The target is a GP-PDE domain-containing protein from Gammaproteobacteria: MSASRLLSPLPDLIAQRGNAEEYPENTLPALRSALDLGARHVAFDVQLSADRQPVLLNDANLKRMTGLDRSALAMTWPQLAEVSVSEPDRFQQKYTDIGVPTLAQAVSLIGTHPAVTAFVEIKRASLRVFGADVVVRKICEVLKPVVRQCVLVSRDLAAVHHVRQISSYRVGWILSEYSNLSALKSEALVPDYLLCDQELLTDTSAQLWRGPWRWAILNVSSREAAAQLAARGARLVATTAYRKVLREFKSNAP

The starting binder is a nanobody (VHH) of 120 residues: EVQLVESGGGLVQPGGSLTLSCAASGFIYDIPYMAWYRQAPGKKRELVAGVSDDGGTNYMDSVKGRFTISRDNAKNSVYLQMNSLRAEDTAVYYCAAYTRDGFLRTLGYWGQGTLVTVSS

A model of the two together, with the target as the first chain:
């Protein structure tokens, strides 16, 4: 018997930005759809408006999600509340009447599903504009009703450290490189999670760095890749193609 | 709370072997990761080896092939088999166990340390 039969079959699956396959990413419909499909893990991105309202957005500029060539970080919440999210490059005019969600709206939804873990990404664009202390404090304040369900994650190591220092949230660091230096920084930080894009894992046979952290590997689009990553130590994988990958997870086909 | 008791340190000749043991006791729900660290005089504490609750291990480069970490989940114990010992392995060795608190955050506990001296 090979050692591969002793390893975990499949990792847990994160619905990245909700069910982004079928709905505009980072919207309440996308999150609700993932939850209706039984997702136990969701992820979404948070930016601040000009008046410091936390909202769900990956890009600081609204062009991709709304067609409007403006920075959300330069708009007040009343201005953002008038903007429709259609994600026109993917969905054309299929979705009307979907707004930019506030983080508070996402909190209300997540709170009705107490078994769900939410990975909340703090974006570097907002950190640069408003400073880490402002961004982190505001997000932590809004997430408070669901503190036990949240993992706060960022590519910005200093922001992750700041969350750890001022709050009780679990934290994760999203790597920009898979290197000896990143490993040393991870040993110093001791985050609850390490996250990284699978494309950074160029040695496909190597075990992931062991530590007190759990690994979540991003942009994983197949059962086969997920199983191989689990054998290497990944506890979770994230996908924007949630229904497709979930279907493959449930299938026994070769 | 959680207490860690190390044993197995001592004086050994270069090329010799020692086994370090550490048992965690107290109120313990789970221990996702256990590790050995060491600190030589005048140096910073460094990770020597670690082992996850699923059996996965990691080692610092200078001990690979010479040291083996293992754990016994039923006893909440971790072991470090140290072979082919060198003078530079002389240090106080500390056991660490990482658990989770009531917010599921990672929380580390440490033993008092056990001295390993490699000398002829």
């Amino acid at each position: 018997m090979s050692a591969s039969r002793l390893l975990s079959p499949l990792p847990d699956l994160i619905a990245q930005r909700g069910n982004a396959e079928e709905y505009p990413e980072n919207t309440l419909p996308a999150l609700r759809s993932a939850l209706d499909l039984g997702a136990r893990h969701v992820a979404f991105d948070v930016q601040l408006s000009a008046d410091r309202q936390p909202v769900l957005l990956n890009d600081a500029n609204l062009k991709r999600m709304t067609g409007l060539d403006r920075s959300a970080l330069a708009m007040t919440w009343p201005q953002l509340a008038e903007v429709s999210v259609s994600e026109p490059d993917r969905f054309q005019q299929k979705y009307t009447d979907i707004g930019v969600p506030t983080l508070a709206q996402a909190v209300s939804l997540i709170g009705t599903h107490p078994a769900v873990t939410a990975f909340v990404e703090i974006k570097r664009a907002s950190l640069r504009v408003f400073g880490a202390d402002v961004v982190v404090r505001k997000i932590c304040e809004v997430l408070k009703p669901v503190v036990r369900q949240c993992v706060l994650v960022s590519r910005d190591l200093a922001a992750v450290h700041h969350v750890r220092q001022i709050s009780s949230y679990r934290v994760g660091w999203i790597l920009s490189e898979y290197s000896n230096l990143s490993a040393l920084k991870s040993e110093a930080l001791v985050p609850d999670y390490l996250l990284c894009d699978q494309e950074l894992l160029t040695d496909t046979s190597a075990q992931l760095w062991r530590g007190p952290w759990r690994w979540a590997i991003l942009n994983v689009s197949s059962r086969e890749a997920a199983a191989q990553l689990a054998a290497r130590g990944a506890r979770l994988v994230a996908t924007t193609a949630y229904r497709k990958v979930l279907r493959e997870f449930k299938s026994n086909a070769p | 709370e959680v207490q860690l008791v190390e044993s197995g340190g001592g004086l050994v000749q270069p090329g010799g072997s020692l086994t370090l043991s550490c048992a965690a006791s107290g109120f313990i729900y789970d221990i996702p990761y256990m590790a050995w660290y060491r600190q030589a005089p005048g140096k910073k504490r460094e990770l020597v080896a670690g082992v996850s609750d699923d059996g996965g291990t990691n080692y610092m480069d200078s001990v690979k092939g010479r040291f083996t970490i293992s754990r016994d989940n039923a006893k909440n114990s971790v072991y470090l088999q140290m072979n082919s010992l060198r003078a530079e392995d002389t240090a106080v060795y500390y056991c660490a166990a990482y658990t989770r608190d009531g917010f599921l955050r990672t929380l580390g506990y440490w033993g008092q340390g056990t001295l390993v001296t490699v000398s002829s």

The site consists mostly of target loops, which carry S168 and R170, the stretch from V190 to D192, and the stretch from R210 to W213. Helices add R148, N180 and E187, and a strand adds R214. The surface thus mixes charged side chains, many of them arginines, with the nonpolar V190 and P212.

Residues are numbered sequentially along each chain, without an antibody numbering scheme. All structures and binding outcomes here are computed predictions, not measurements. Each design changes the binder and is compared with the baseline, meaning the best design so far.

## Design 1: T106I

Introduced into the starting nanobody, T106I in CDR3 produces a predicted gain in binding. The threonine hydrogen bonds to target D192 through both its backbone and its side chain. Isoleucine keeps the backbone bond and trades the other for packing against target D192 and P212. A nonpolar side chain probably suits the neighboring proline ring better than a hydroxyl does. T106I enters the baseline.

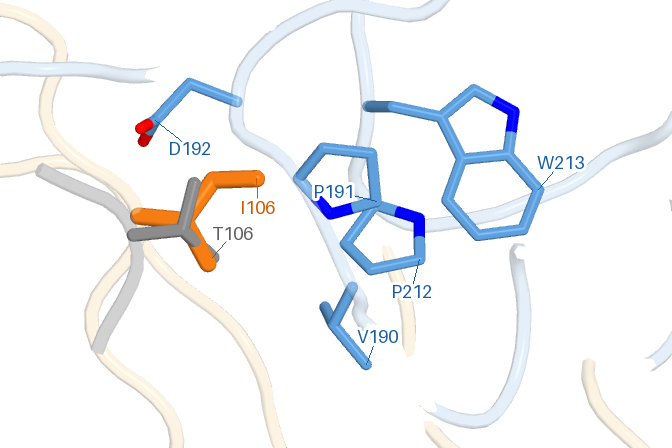
T106I near target V190, D192 and P212, with the old side chain gray, the new one orange and target residues blue. The close-ups each come from a single predicted structure, whose polar contacts are dashed; the text follows the consensus of the predictions, so the two can differ.

## Design 2: Y33W, Y98F and L104G

The variant combining Y33W in CDR1 with Y98F and L104G in CDR3 is predicted to associate more readily than the baseline. In the baseline, binder Y33 rests on target G211 and P212, and the larger W33 reaches R210 as well. Binder F98 keeps the tyrosine's contacts with target V190 and P212. L104G gives up packing on target R214, leaving a glycine that only grazes R170 and D192.

Elsewhere, binder Y37 and R100 gain hydrogen bonds to the target backbone at E187 and D192, respectively, and binder I106 now meets target V190. The interface may fit more closely overall, but no single change can take the credit. All three are carried forward.

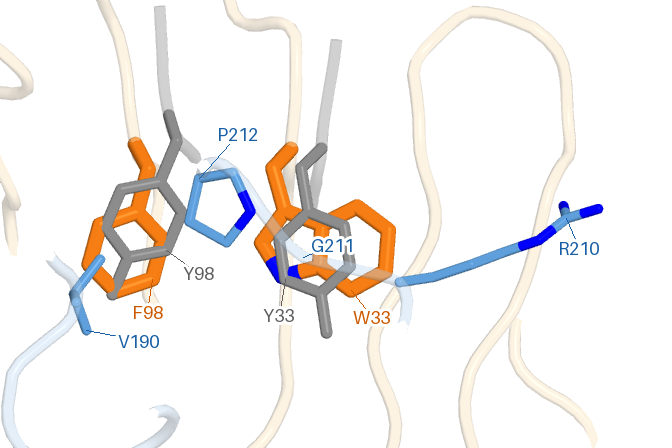
Y33W and Y98F with target V190, R210, G211 and P212.

## Design 3: W33N

For W33N in CDR1, the computed consequence is a large loss in binding. Tryptophan lies across target R210, G211 and P212, whereas the asparagine variant cannot be placed reliably on the target. Glycine and proline offer a surface well suited to a broad, flat ring, which a small polar amide probably cannot cover. W33 stays.

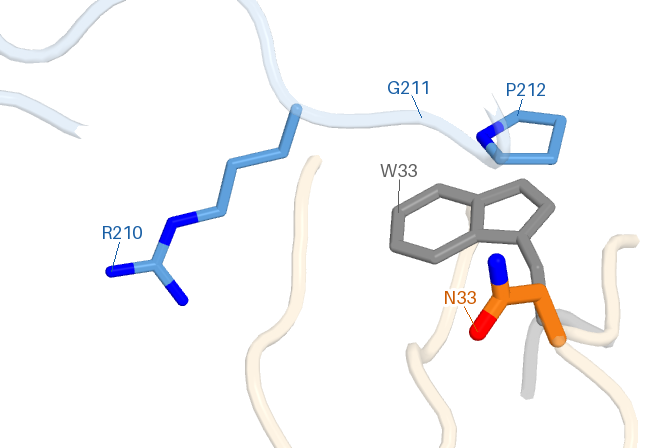
W33N overlaid on the baseline pose, beside target R210, G211 and P212.

## Design 4: G56E

G56E in CDR2 leaves predicted binding about the same. The glycine makes only glancing contact with target R210, and glutamate forms a salt bridge with it. Pairing charges requires partly stripping them of water, a cost that may cancel the attraction here. The baseline keeps G56.

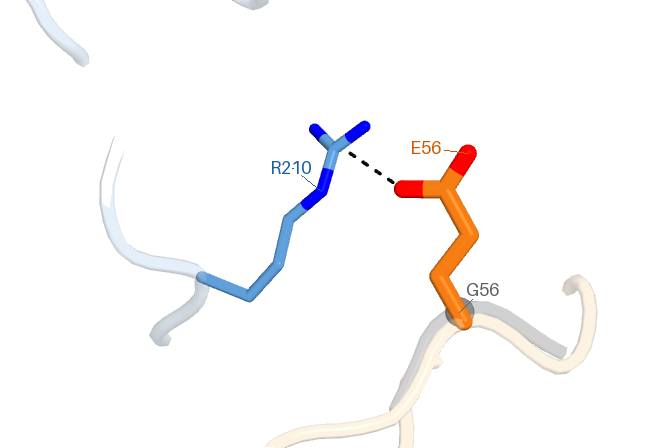
G56E beside target R210.

## Design 5: R100W

Relative to the baseline, R100W in CDR3 is predicted to disfavor complex formation. The arginine hydrogen bonds to the target backbone at D192 and P212 and lies against target R214, despite their like charges. Tryptophan retains the P212 bond and the R214 packing but loses the D192 bond.

New hydrogen bonds also appear, from binder S52, G104 and R105 to target R210, R214 and S168, respectively. Neither these nor the removal of a like-charge pair is enough to compensate, so the contacts explain the loss only in part. R100 stays.

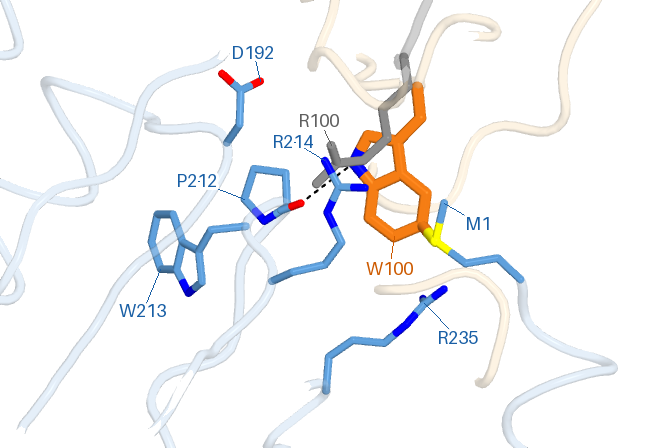
R100W with target D192, P212, W213 and R214.

## Design 6: I106W

Placed in the baseline, I106W in CDR3 produces a large loss in modelled binding. Isoleucine fits against target V190, D192 and P212 while its backbone bonds to D192. With tryptophan, no dependable arrangement of the complex emerges. The likely reason is size, since a space that takes threonine or isoleucine may have no room for an indole ring. I106 is retained.

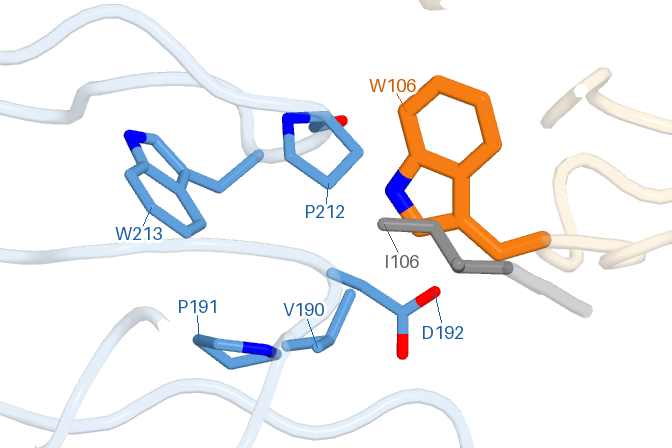
I106W among target V190, P191, D192, P212 and W213.

## Design 7: W33T

The W33T variant is expected to associate far less readily than the baseline. It removes the CDR1 ring that covers target R210 to P212, and the resulting complex is too uncertain for new contacts to be read. Threonine and asparagine differ in shape yet fare alike, which suggests that the missing aromatic surface is what matters. The change is dropped.

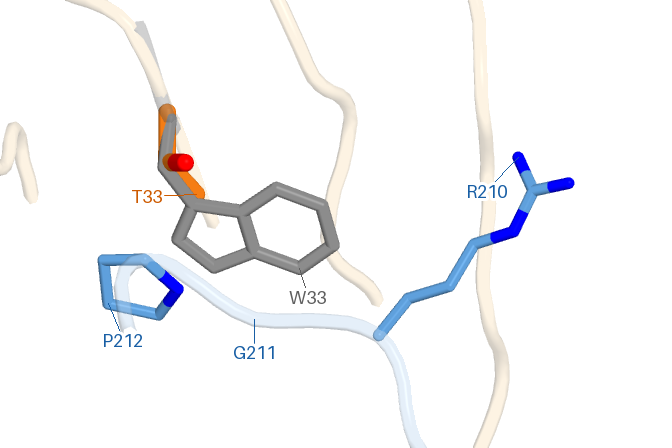
W33T superimposed on the baseline pose, with target R210, G211 and P212.

## Design 8: F103D

The predicted effect of F103D in CDR3 on complex formation is essentially nil. Phenylalanine leans on target R148. Aspartate keeps that contact, adds a salt bridge to R148 and makes a backbone hydrogen bond to target R170. Arginine can partner either an aromatic ring or a carboxylate, and the two may be worth about the same here. The baseline keeps F103.

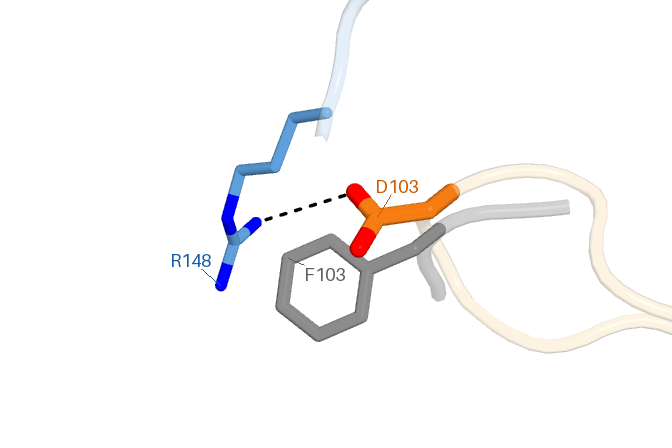
F103D beside target R148.

## Design 9: I106R

I106R greatly weakens predicted binding. Where isoleucine nestles against target V190, D192 and P212, the arginine variant has no trustworthy placement. Target D192 might look like a partner for a positive charge, but this CDR3 position also faces valine and proline, and a long, charged side chain probably fits poorly among them. I106 stays.

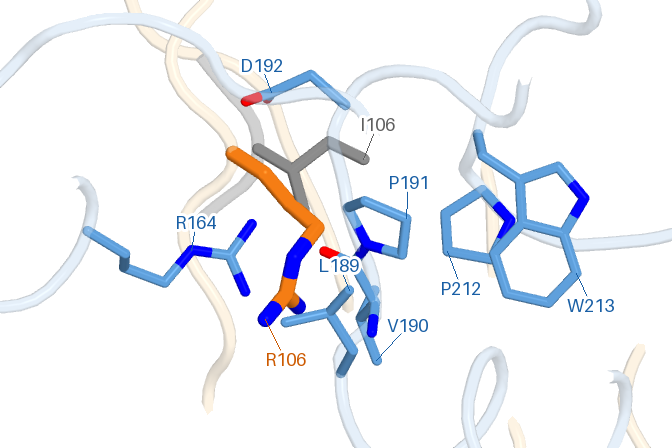
I106R overlaid on the baseline pose, near target V190, P191, D192 and P212.

## Design 10: W33F, G56Y and R105V

Compared with the baseline, W33F, G56Y and R105V, one in each CDR, strongly disfavor the modelled complex. Beforehand, binder W33 covers target R210 to P212, binder G56 brushes target R210, and binder R105 rests on target S168. The variant's contacts cannot be assigned with confidence. A smaller ring at 33, added bulk at 56 or a shorter side chain at 105 could each contribute, so this does not show whether phenylalanine alone could replace W33. None of the changes is kept.

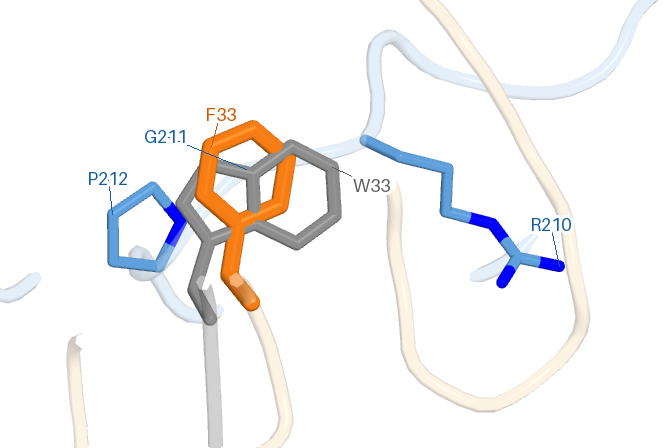
W33F with target R210, G211 and P212.

## Design 11: R100A

Introduced into the baseline, R100A produces a large predicted loss in binding. Alanine lacks the reach and the donor groups with which this CDR3 arginine meets target R214 and the backbone of D192 and P212, and no reliable complex is found. Tryptophan, which preserves some of those contacts, costs less, suggesting that both bulk and hydrogen bonding count. R100 remains.

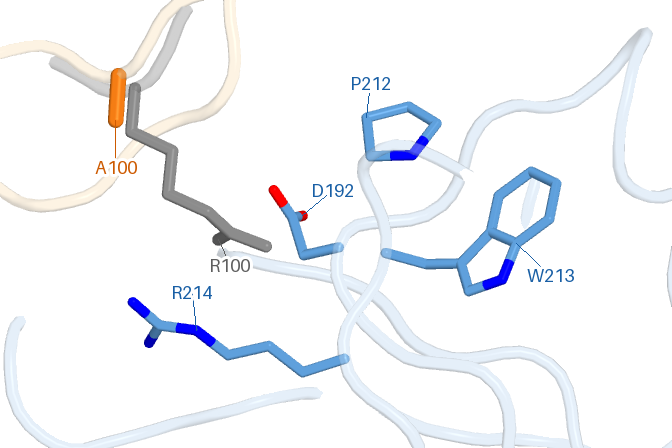
R100A superimposed on the baseline pose, with target D192, P212, W213 and R214.

## Design 12: G56D, R100Y and G104H

With G56D in CDR2 and R100Y and G104H in CDR3, the nanobody is predicted to associate less readily than the baseline. Binder D56, like the glycine, hardly reaches target R210. Binder Y100 keeps the hydrogen bond to the target's P212 backbone but loses the D192 bond and the R214 packing. Binder H104 replaces glycine's faint contacts with packing and a hydrogen bond to target R214.

The loss agrees with the other replacements of R100, although it cannot be assigned to that change alone. The baseline stands.

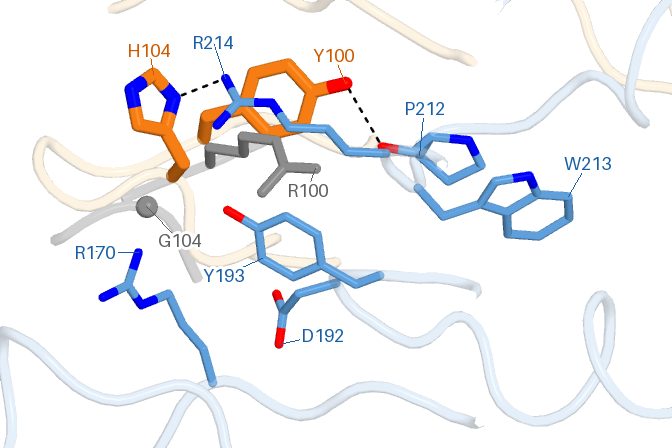
R100Y and G104H near target R170, D192, P212 and R214.

## Design 13: F103Q

For F103Q in CDR3, the computed result is no appreciable difference in binding. Glutamine lies against target R148 as phenylalanine does, and adds a backbone hydrogen bond to target R170. Aromatic, acidic and neutral polar residues all fare similarly here, so the position appears tolerant. F103 is retained.

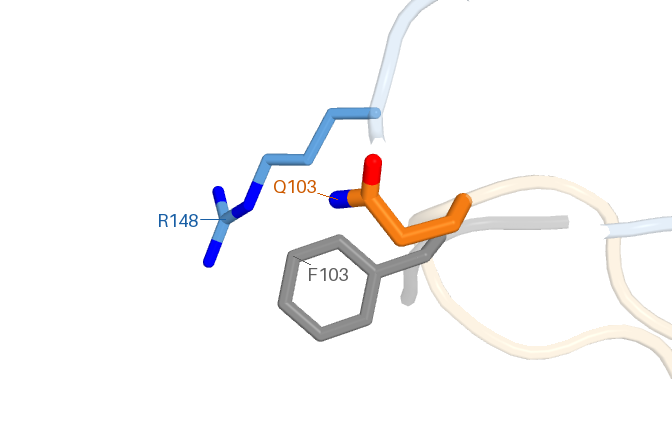
F103Q beside target R148.

## Design 14: F98W, R105Q and I106R

Together, the CDR3 changes F98W, R105Q and I106R sharply weaken predicted binding. In the baseline, binder F98 and I106 share target V190 and P212, while binder R105 touches target S168. The variant settles into no convincing pose. I106R causes a large loss by itself and could account for this one, so little can be concluded about the other two changes. All three are discarded.

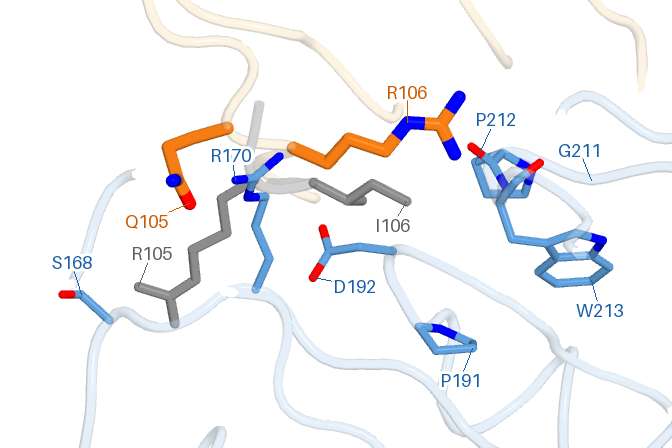
I106R and R105Q overlaid on the baseline pose, near target S168, R170, D192 and P212.

## Design 15: R105Y

Relative to the baseline, R105Y in CDR3 is expected to disfavor complex formation strongly. Arginine rests against target S168. Tyrosine hydrogen bonds to that residue's backbone and packs against target Y169 and R170, while binder I106 loses contact with target V190. The ring may shift CDR3, but these contacts do not explain so large a loss. R105 stays.

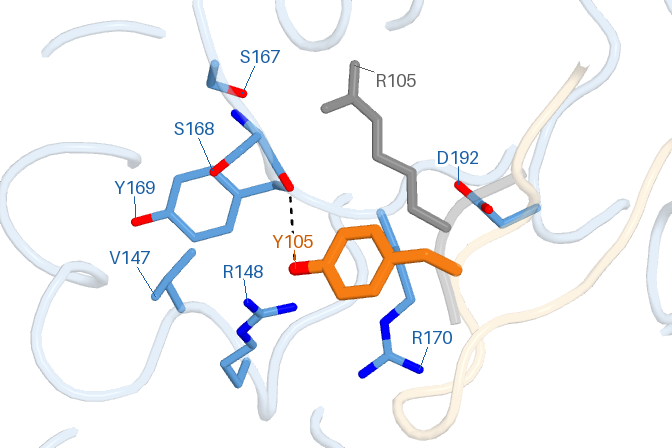
R105Y with target S168, Y169, R170 and D192.

## Design 16: D54N

In the baseline, D54N in CDR2 produces little net change in predicted binding. Although binder D54 forms a salt bridge with target R210 in the starting nanobody, it has no persistent target contact by this stage, and neither does the asparagine. That probably explains why the charge is dispensable. Binder T57 gains a backbone hydrogen bond to target R210 without evident benefit, and D54 is kept.

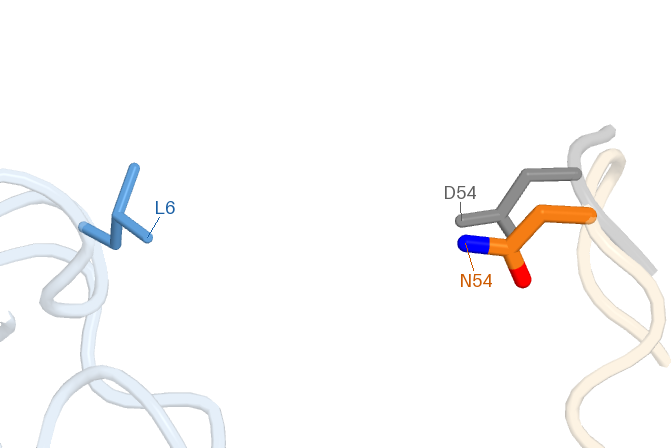
D54N shown with target L6.

## Design 17: P32I

The P32I variant is predicted to associate more readily than the baseline. This CDR1 proline has no lasting contact with the target, whereas isoleucine reaches target P212, joining binder W33, F98 and I106 around it. Binder R100 loses its bond to the target's D192 backbone and binder I106 loses contact with target V190, so neither interaction seems essential. Fuller nonpolar coverage of P212 plausibly drives the gain, though removing proline may also let the loop adjust. P32I is carried forward.

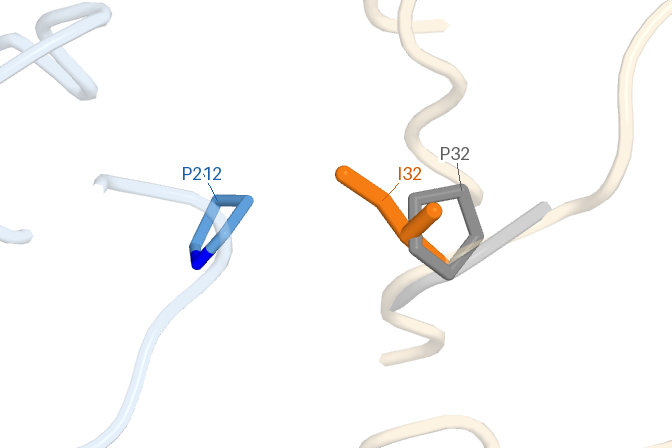
P32I beside target P212.

## What this target wants

The best design overall carries P32I, Y33W, Y98F, L104G and T106I. It is predicted to bind far better than the starting nanobody, and its interface is modelled with confidence.

Its sequence is: EVQLVESGGGLVQPGGSLTLSCAASGFIYDIIWMAWYRQAPGKKRELVAGVSDDGGTNYMDSVKGRFTISRDNAKNSVYLQMNSLRAEDTAVYYCAAFTRDGFGRILGYWGQGTLVTVSS

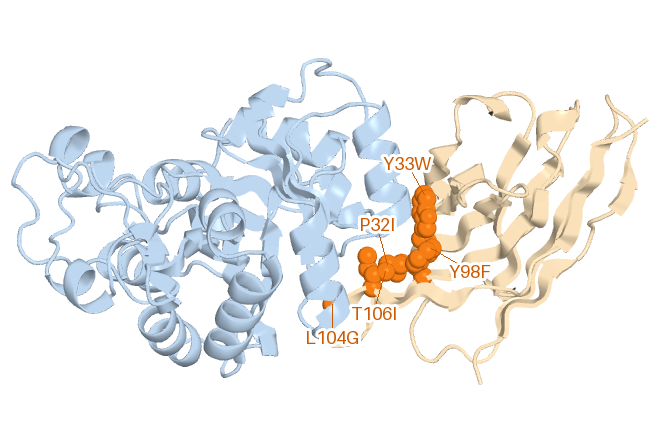
The whole final complex, with the target pale blue, the binder pale orange and side chains that differ from the start as orange spheres.

The predictions favor a binder that surrounds target P212 with nonpolar side chains of suitable size: isoleucine at 32, a broad tryptophan ring at 33, and a compact, branched isoleucine at 106, whose backbone bonds to target D192. Binder F98 completes this cluster, although its contribution, like that of G104, is never isolated. Around it, binder Y37 and L47 meet target E187, and binder N58 meets target R210.

The predictions also favor keeping arginine at binder positions 100 and 105, even on this arginine-rich site. R100 reaches the target backbone and lies against R214, while the reason for preferring R105 is less clear. Binder position 103 accepts varied chemistry, 54 tolerates losing its charge, and new salt bridges from 56 or 103 bring no predicted gain. The changes to avoid are small polar residues at 33, bulky or positively charged ones at 106, alanine or aromatic replacements at 100, and tyrosine at 105.